A nanobody against a Sphingobacterium DUF4833 protein

The surface that this nanobody covers on its target, a DUF4833 domain-containing protein from Sphingobacterium, is built from a helical stretch, several strands and neighbouring loops. It mixes hydrophobic, polar and charged side chains. All structures and outcomes described here are computed predictions, and none has been measured.

The target sequence is: MKNLINSIYLLFCTAISSFAQEGYPTPAINPKFLFYIQHSEGHNTYVYEANMIDKLNFDNKNPIKNYRILYDKNGEIRPLTGIQQKFAYGIKSKELENNTFEIKIVSYANQPLYLKIDKTGKPYVETVVNGHKLNLQRIFIKQKEGTSGLGTQVEYLLFYGTDHYGKKVHEKLIP

The starting nanobody sequence is: QVQLQESGGGLVQAGGSLRLSCAASGNIFNLNAMGWYRQAPGKEREFVAAISRRGETDYADSVKGRFTISRDNAKNTVYLQMNSLKPEDTAVYYCASIVFEYWGQGTQVTVSS

In silico complex, binder last:
Amino acid sequence: MKNLINSIYLLFCTAISSFAQEGYPTPAINPKFLFYIQHSEGHNTYVYEANMIDKLNFDNKNPIKNYRILYDKNGEIRPLTGIQQKFAYGIKSKELENNTFEIKIVSYANQPLYLKIDKTGKPYVETVVNGHKLNLQRIFIKQKEGTSGLGTQVEYLLFYGTDHYGKKVHEKLIP
Amino acid sequence: QVQLQESGGGLVQAGGSLRLSCAASGNIFNLNAMGWYRQAPGKEREFVAAISRRGETDYADSVKGRFTISRDNAKNTVYLQMNSLKPEDTAVYYCASIVFEYWGQGTQVTVSS
């Protein structure tokens, strides 16, 4: 009994320790949550939520809304500025069949995302990275250490999510 | 360390022109949407102009038709050509990465009447 309890505690501590060593906060999850974007050198988190007109239907004109969490300002929630929407983390969407939208992040339009609803009415985003399909939860952008501003270099991106069995997976993409 | 270095500021008469430059010492300038912001004493920093990786531009209404943003990827440099300057254009001008919300040290522009 003690050994089983210690094993469970050790696994839980290892997961918590690993996450704490990264030092990146996890935004609160709500029923409309889709995914978030974080940068290795930033303290801001960009959150994307489904914009639902009822429990089963997206707003066809604006199916996703986004905001930023400013952790360097005690987690203050702010909208993206018009310029951030246009040039950085805004969304372009195109309605497809079966209550599905193709969405693209304006600064990374080569990676299409697919907004869908599951059988329980829960919205989610599906994408394919390195030939592997996943339900997206997080995009992490690793900047080269010591770079900032105009000189920022992106070393890689990590796409975190779940596979079709619900197993947590991630895919690394080198730009 | 990579640095943002604004230059080209100074004192100019109303109606005159200045060209601001922002050079990055790194080699990923082409991966960022770039912009210029300005801040006058006692005021909040405000957007001036932006240019995407692919060259799409946008401007604050107060500068449209007078200011032009451009980029030279071979020199890792973004420029702000400022024409028909007015005293209300007086501010510290900051070069910025829009994606990462980082700022340079700024360059002073002073427009005398």

Each trial makes one or two swaps in the current lead, the best design so far, and is judged against it. Residues of the target are always marked as such, and all others belong to the binder, whose recognition loops are CDR1, CDR2 and CDR3.

Trial 1 combines N27V in CDR1 with D58Y in CDR2. The starting design cannot be placed reliably on the target, so the contacts of its residues are unknown. The pair is predicted to impair binding and is dropped. Both swaps add hydrophobic surface, but the variant also lacks a dependable pose, leaving the loss unexplained.

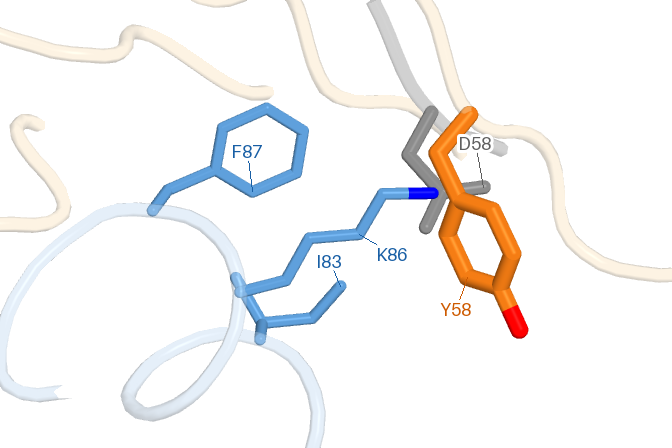
D58Y near target I83, K86 and F87, with the old side chain in gray, the new one in orange and target residues in blue. Dashes in these pictures mark polar contacts in a single prediction; the text follows the consensus of the predictions, so the two can differ.

Trial 2 makes A96L, enlarging a small side chain at the base of CDR3. Predicted binding stays about the same, and alanine is retained. The placement is still too uncertain to assign the leucine any contact.

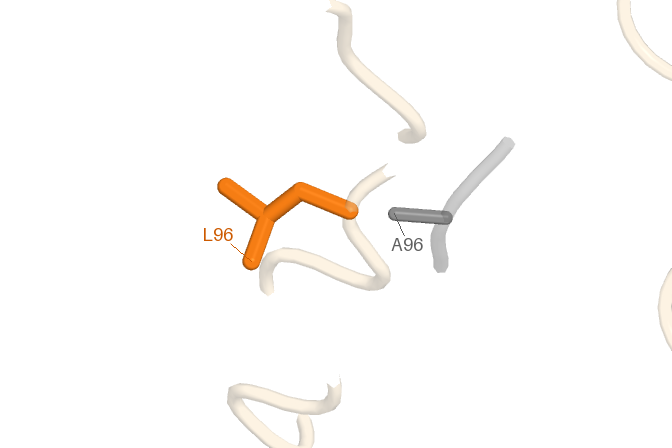
A96L, with no target residue near enough to be drawn.

Trial 3 removes a hydroxyl group from CDR2 with S52A. The modelled stability of the complex is essentially unchanged, so serine stays. No trustworthy pose emerges to show what either residue does.

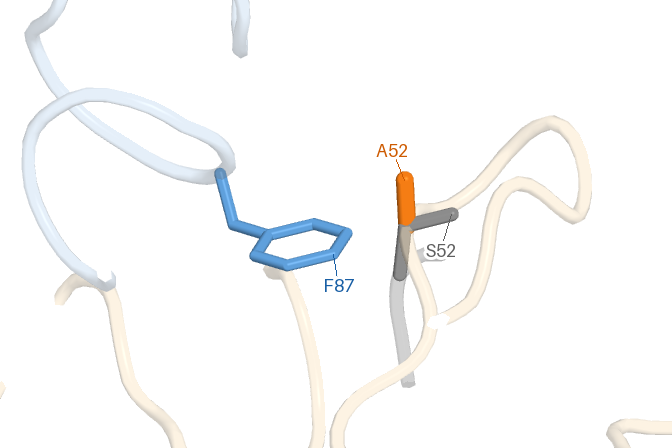
S52A beside target F87.

Trial 4, E101G, strips an acidic side chain from CDR3. The swap is predicted to destabilize the complex and is discarded. Lost charge or a more flexible backbone could be responsible, though there are no reliable contacts to support either idea.

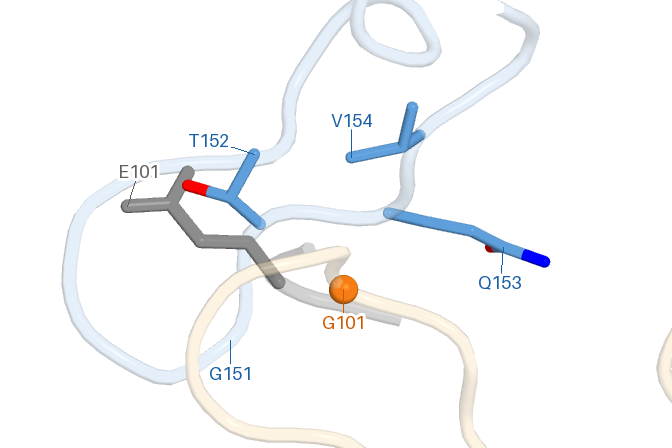
E101G, with the old binder laid onto the new pose near target G151, T152, Q153 and V154.

Trial 5 pairs I51L in CDR2 with F100R in CDR3, which trades an aromatic ring for a positive charge. Together they are expected to impair binding, and neither is kept. The pose remains unresolved, and their effects cannot be separated.

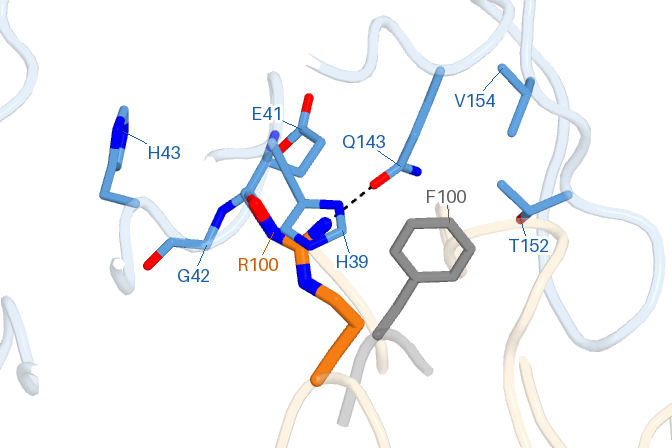
F100R among target residues including H39, E41, Q143 and V154.

Trial 6 adds a ring to CDR1 with I28F and takes one from CDR3 with F100T. The prediction is a destabilized complex, again without a settled placement, so the starting design remains the current lead. Losing F100 is common to this trial and the previous one, which is suggestive but does not isolate it.

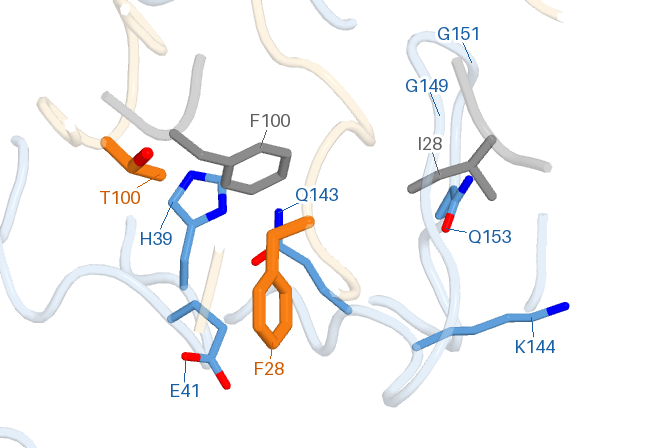
I28F and F100T with target residues including H39, Q143, G149 and Q153.

Trial 7 makes two CDR1 swaps, F29L and N32D, at positions with no known partners. This combination is predicted to improve binding and becomes the current lead. The nanobody now takes a credible pose, yet neither L29 nor D32 touches the target consistently. The benefit may be indirect, perhaps through the shape of CDR1, and could come from either swap or both.

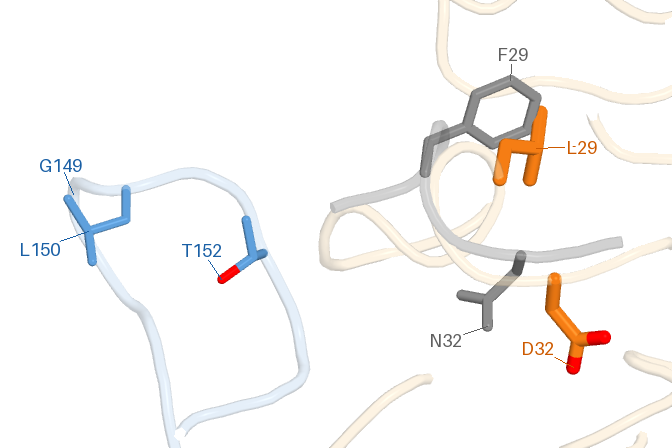
F29L and N32D near target G149, L150 and T152.

Trial 8 tests E101N. In the current lead, E101 hydrogen-bonds to target Y46 and Q84 and forms a salt bridge with target R68. The swap is predicted to destabilize the complex severely and is rejected. The defined pose disappears, probably because a shorter, neutral amide cannot replace the carboxylate among these polar groups.

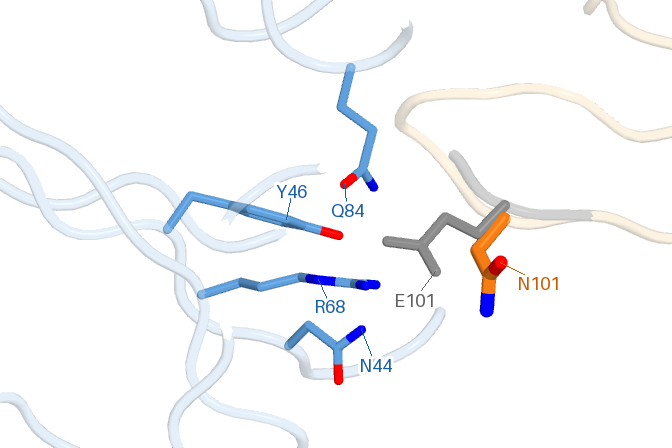
E101N, with the variant laid onto the earlier design's pose beside target N44, Y46, R68 and Q84.

Trial 9 joins A50Y in CDR2 with F100N. A50 rests against target I83 and F87 in the helical stretch, while F100 lies against target H39, Q143 and V154. Binding is predicted to be greatly impaired, and both swaps are set aside. The variant has no reliable placement. Tyrosine may crowd the helix, asparagine may give up the ring's packing, or both.

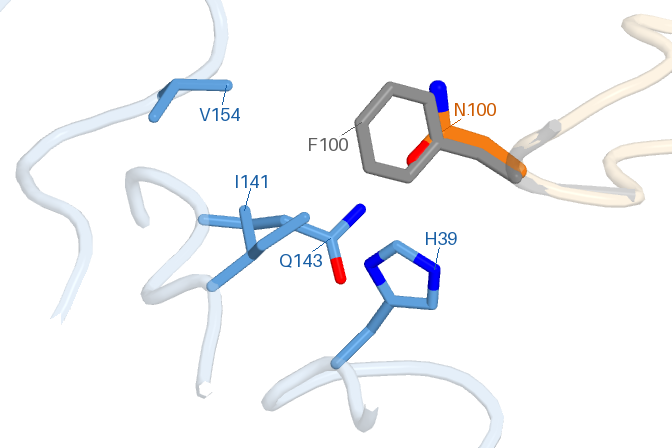
F100N, with the variant laid onto the earlier design's pose near target H39, I141, Q143 and V154.

Trial 10 makes I98V, shortening a CDR3 side chain that meets target I83 and Q84. This is predicted to destabilize the complex, so isoleucine stays. With valine the pose becomes uncertain, which suggests that the extra carbon helps CDR3 sit against the helix.

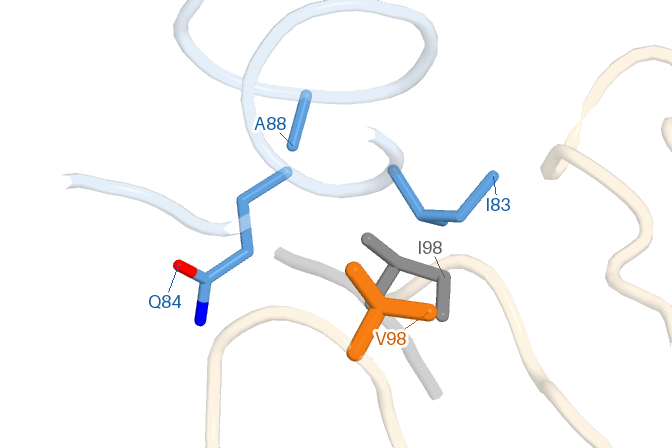
I98V beside target I83, Q84 and A88.

Trial 11 lengthens the adjacent residue with V99L. The valine touches target A88 and Y89 and makes a backbone hydrogen bond to the latter. The swap is predicted to stabilize the complex and joins the current lead. Leucine preserves those interactions and also reaches target S107, so it likely fills space that valine leaves open.

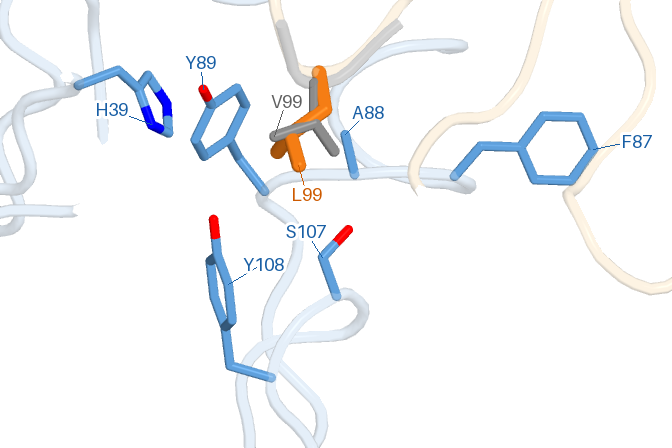
V99L with target residues including A88, Y89, S107 and Y108.

Trial 12, E101D, alters the glutamate that now hydrogen-bonds to target N44, Y46 and Q84 and pairs with target R68. It is predicted to impair binding sharply and is not adopted. No dependable pose survives. Aspartate keeps the charge but is one methylene shorter, so reach appears to matter in this cluster.

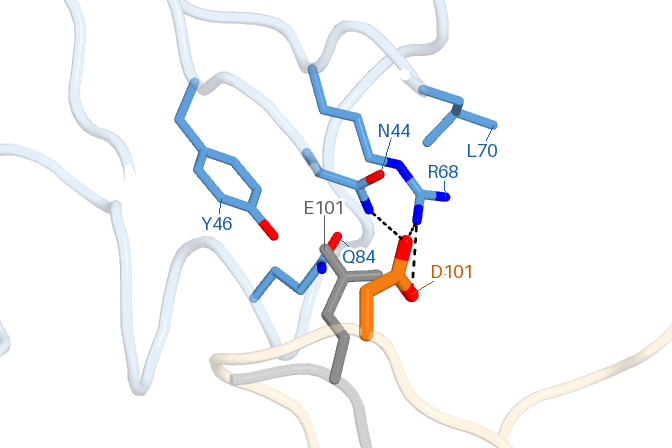
E101D among target N44, Y46, R68, L70 and Q84.

Trial 13 combines E56K in CDR2 with F100W. E56 forms a salt bridge with target K86 and leans on target F87, while F100 contacts target H39 and Q143. A strong destabilization is predicted, and the current lead stands. K56 only grazes the former partners of E56. W100 keeps those of F100, but L99 loses target S107. The broken salt bridge is a plausible cause, and the larger ring may also displace CDR3.

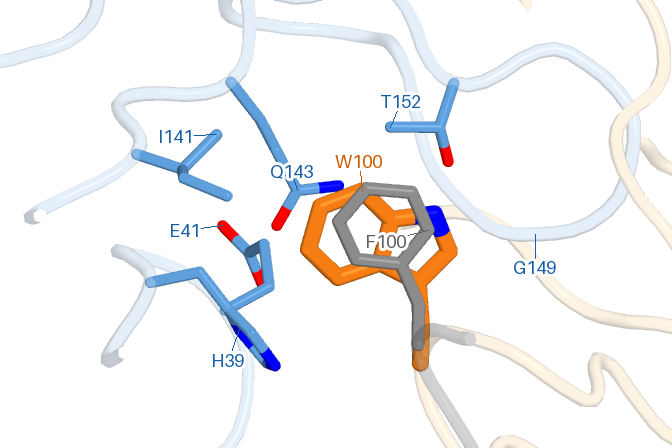
F100W with target residues including H39, E41, I141 and Q143.

Trial 14 makes L31F in CDR1 together with F100S. L31 lies along target T152, Q153 and V154, and F100 against target H39 and Q143. The swaps are predicted to impair binding greatly and are dropped. The nanobody shifts, leaving F31 without a lasting contact and S100 just brushing target Q143. N30 gains target G149, L99 exchanges target S107 for target H39, and Y102 loses its hydrogen bond to target Q143. Lost packing at either swapped position could drive the movement.

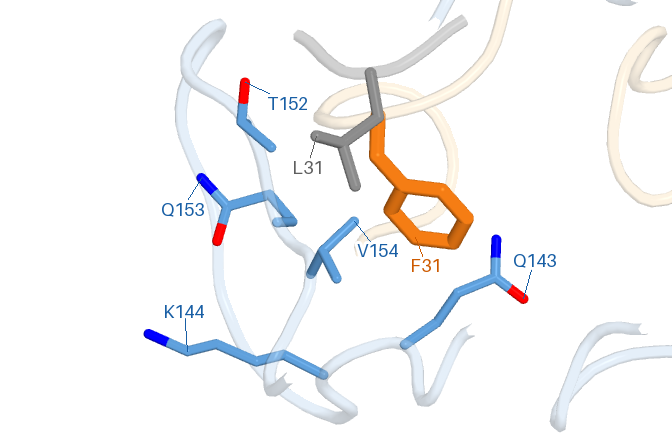
L31F near target Q143, K144, T152, Q153 and V154.

Trial 15 pairs A50V with E56K. A50 contacts target I83 and F87, and E56 engages target K86 and F87. The complex is predicted to be destabilized, and neither swap is carried forward. V50 keeps the alanine's partners and K56 still touches target F87, but its positive charge sits close to target K86, and D58 loses contact with target I83. Repulsion is a likely contributor, although E56K is never tested alone.

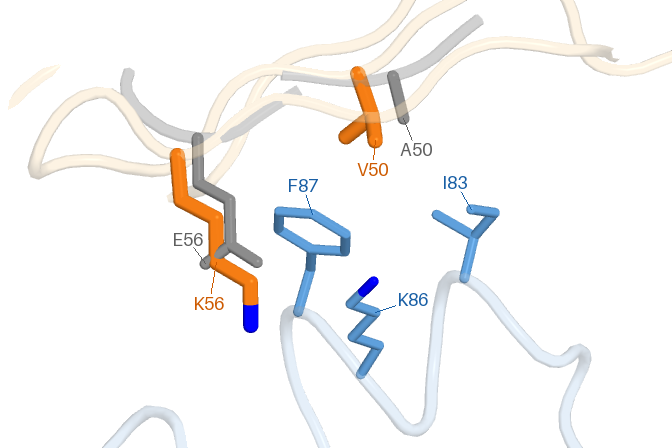
A50V and E56K beside target I83, K86 and F87.

Trial 17's neighbour-free comparison aside, position 101 returns in trial 16 as E101W, which puts a bulky indole in place of the carboxylate held by target N44, Y46, R68 and Q84. Predicted binding is severely impaired, and glutamate stays. The variant cannot be placed with confidence. As with glycine, asparagine and aspartate, the likely reason is that tryptophan cannot offer a carboxylate at the same distance.

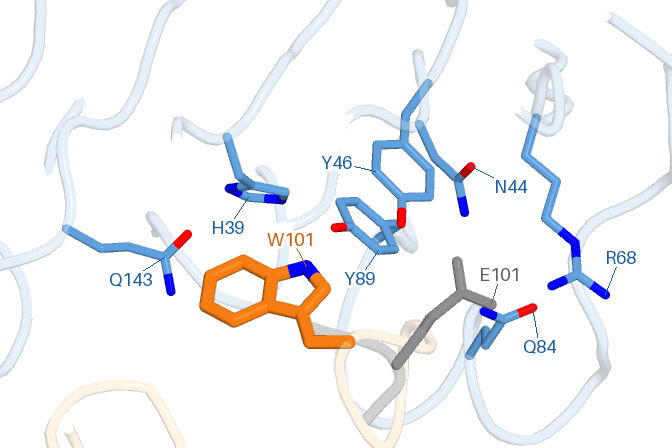
E101W, with the variant laid onto the earlier design's pose among target residues including N44, Y46, R68 and Q84.

Trial 17 makes Y102Q in CDR3, where tyrosine hydrogen-bonds to target E41 and Q143. The swap is predicted to improve binding and enters the current lead. Glutamine lies against target G149 and hydrogen-bonds to its backbone and to target T152. New backbone-to-backbone hydrogen bonds link S25 and G26 to target L150, and N27 to target T152. Some packing is lost: L31 with target Q153, A50 with target I83, and E56 with target F87. The slimmer side chain may let this target loop settle alongside CDR1, outweighing those losses.

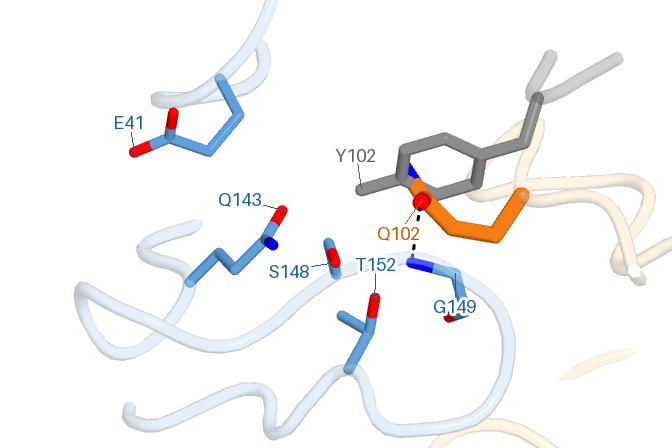
Y102Q with target E41, Q143, S148, G149 and T152.

The best design overall carries F29L, N32D, V99L and Y102Q. It is predicted to bind far better than the starting nanobody, and its interface is modelled with moderate confidence.

Its sequence is: QVQLQESGGGLVQAGGSLRLSCAASGNILNLDAMGWYRQAPGKEREFVAAISRRGETDYADSVKGRFTISRDNAKNTVYLQMNSLKPEDTAVYYCASILFEQWGQGTQVTVSS

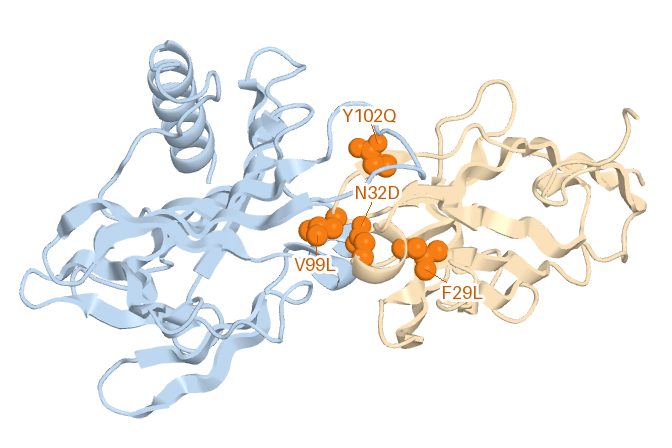
The whole final complex, with the target in pale blue, the binder in pale orange and the side chains that differ from the start as orange spheres.

The predictions favor a binder whose CDR3 fits closely from position 98 to 102. They prefer isoleucine at 98 against target I83, and leucine at 99 against target A88, Y89, S107 and Y108. Phenylalanine at 100 meets target H39, I141 and V154; every variant lacking it fares worse, though each carries a second swap. The clearest preference is for glutamate at 101, which hydrogen-bonds to target N44, Y46 and Q84 and, in earlier leads, also pairs with target R68. At 102, glutamine is favored over tyrosine and engages the target loop at G149 and T152.

Around this core, the favored model has residues 25 to 27 pairing with the backbone of that loop, I28 covering target L150, and L31 meeting target V154 and P175. L29 and D32 are supported only as a pair. In CDR2, small residues at 50 and 52 rest on target F87, while acidic residues at 56 and 58 pair with target K86. The predictions argue against shortening I98 or replacing E101 and, less directly because the swaps come in pairs, against positive charge at 56, added bulk at 31 or 50, and replacing F100.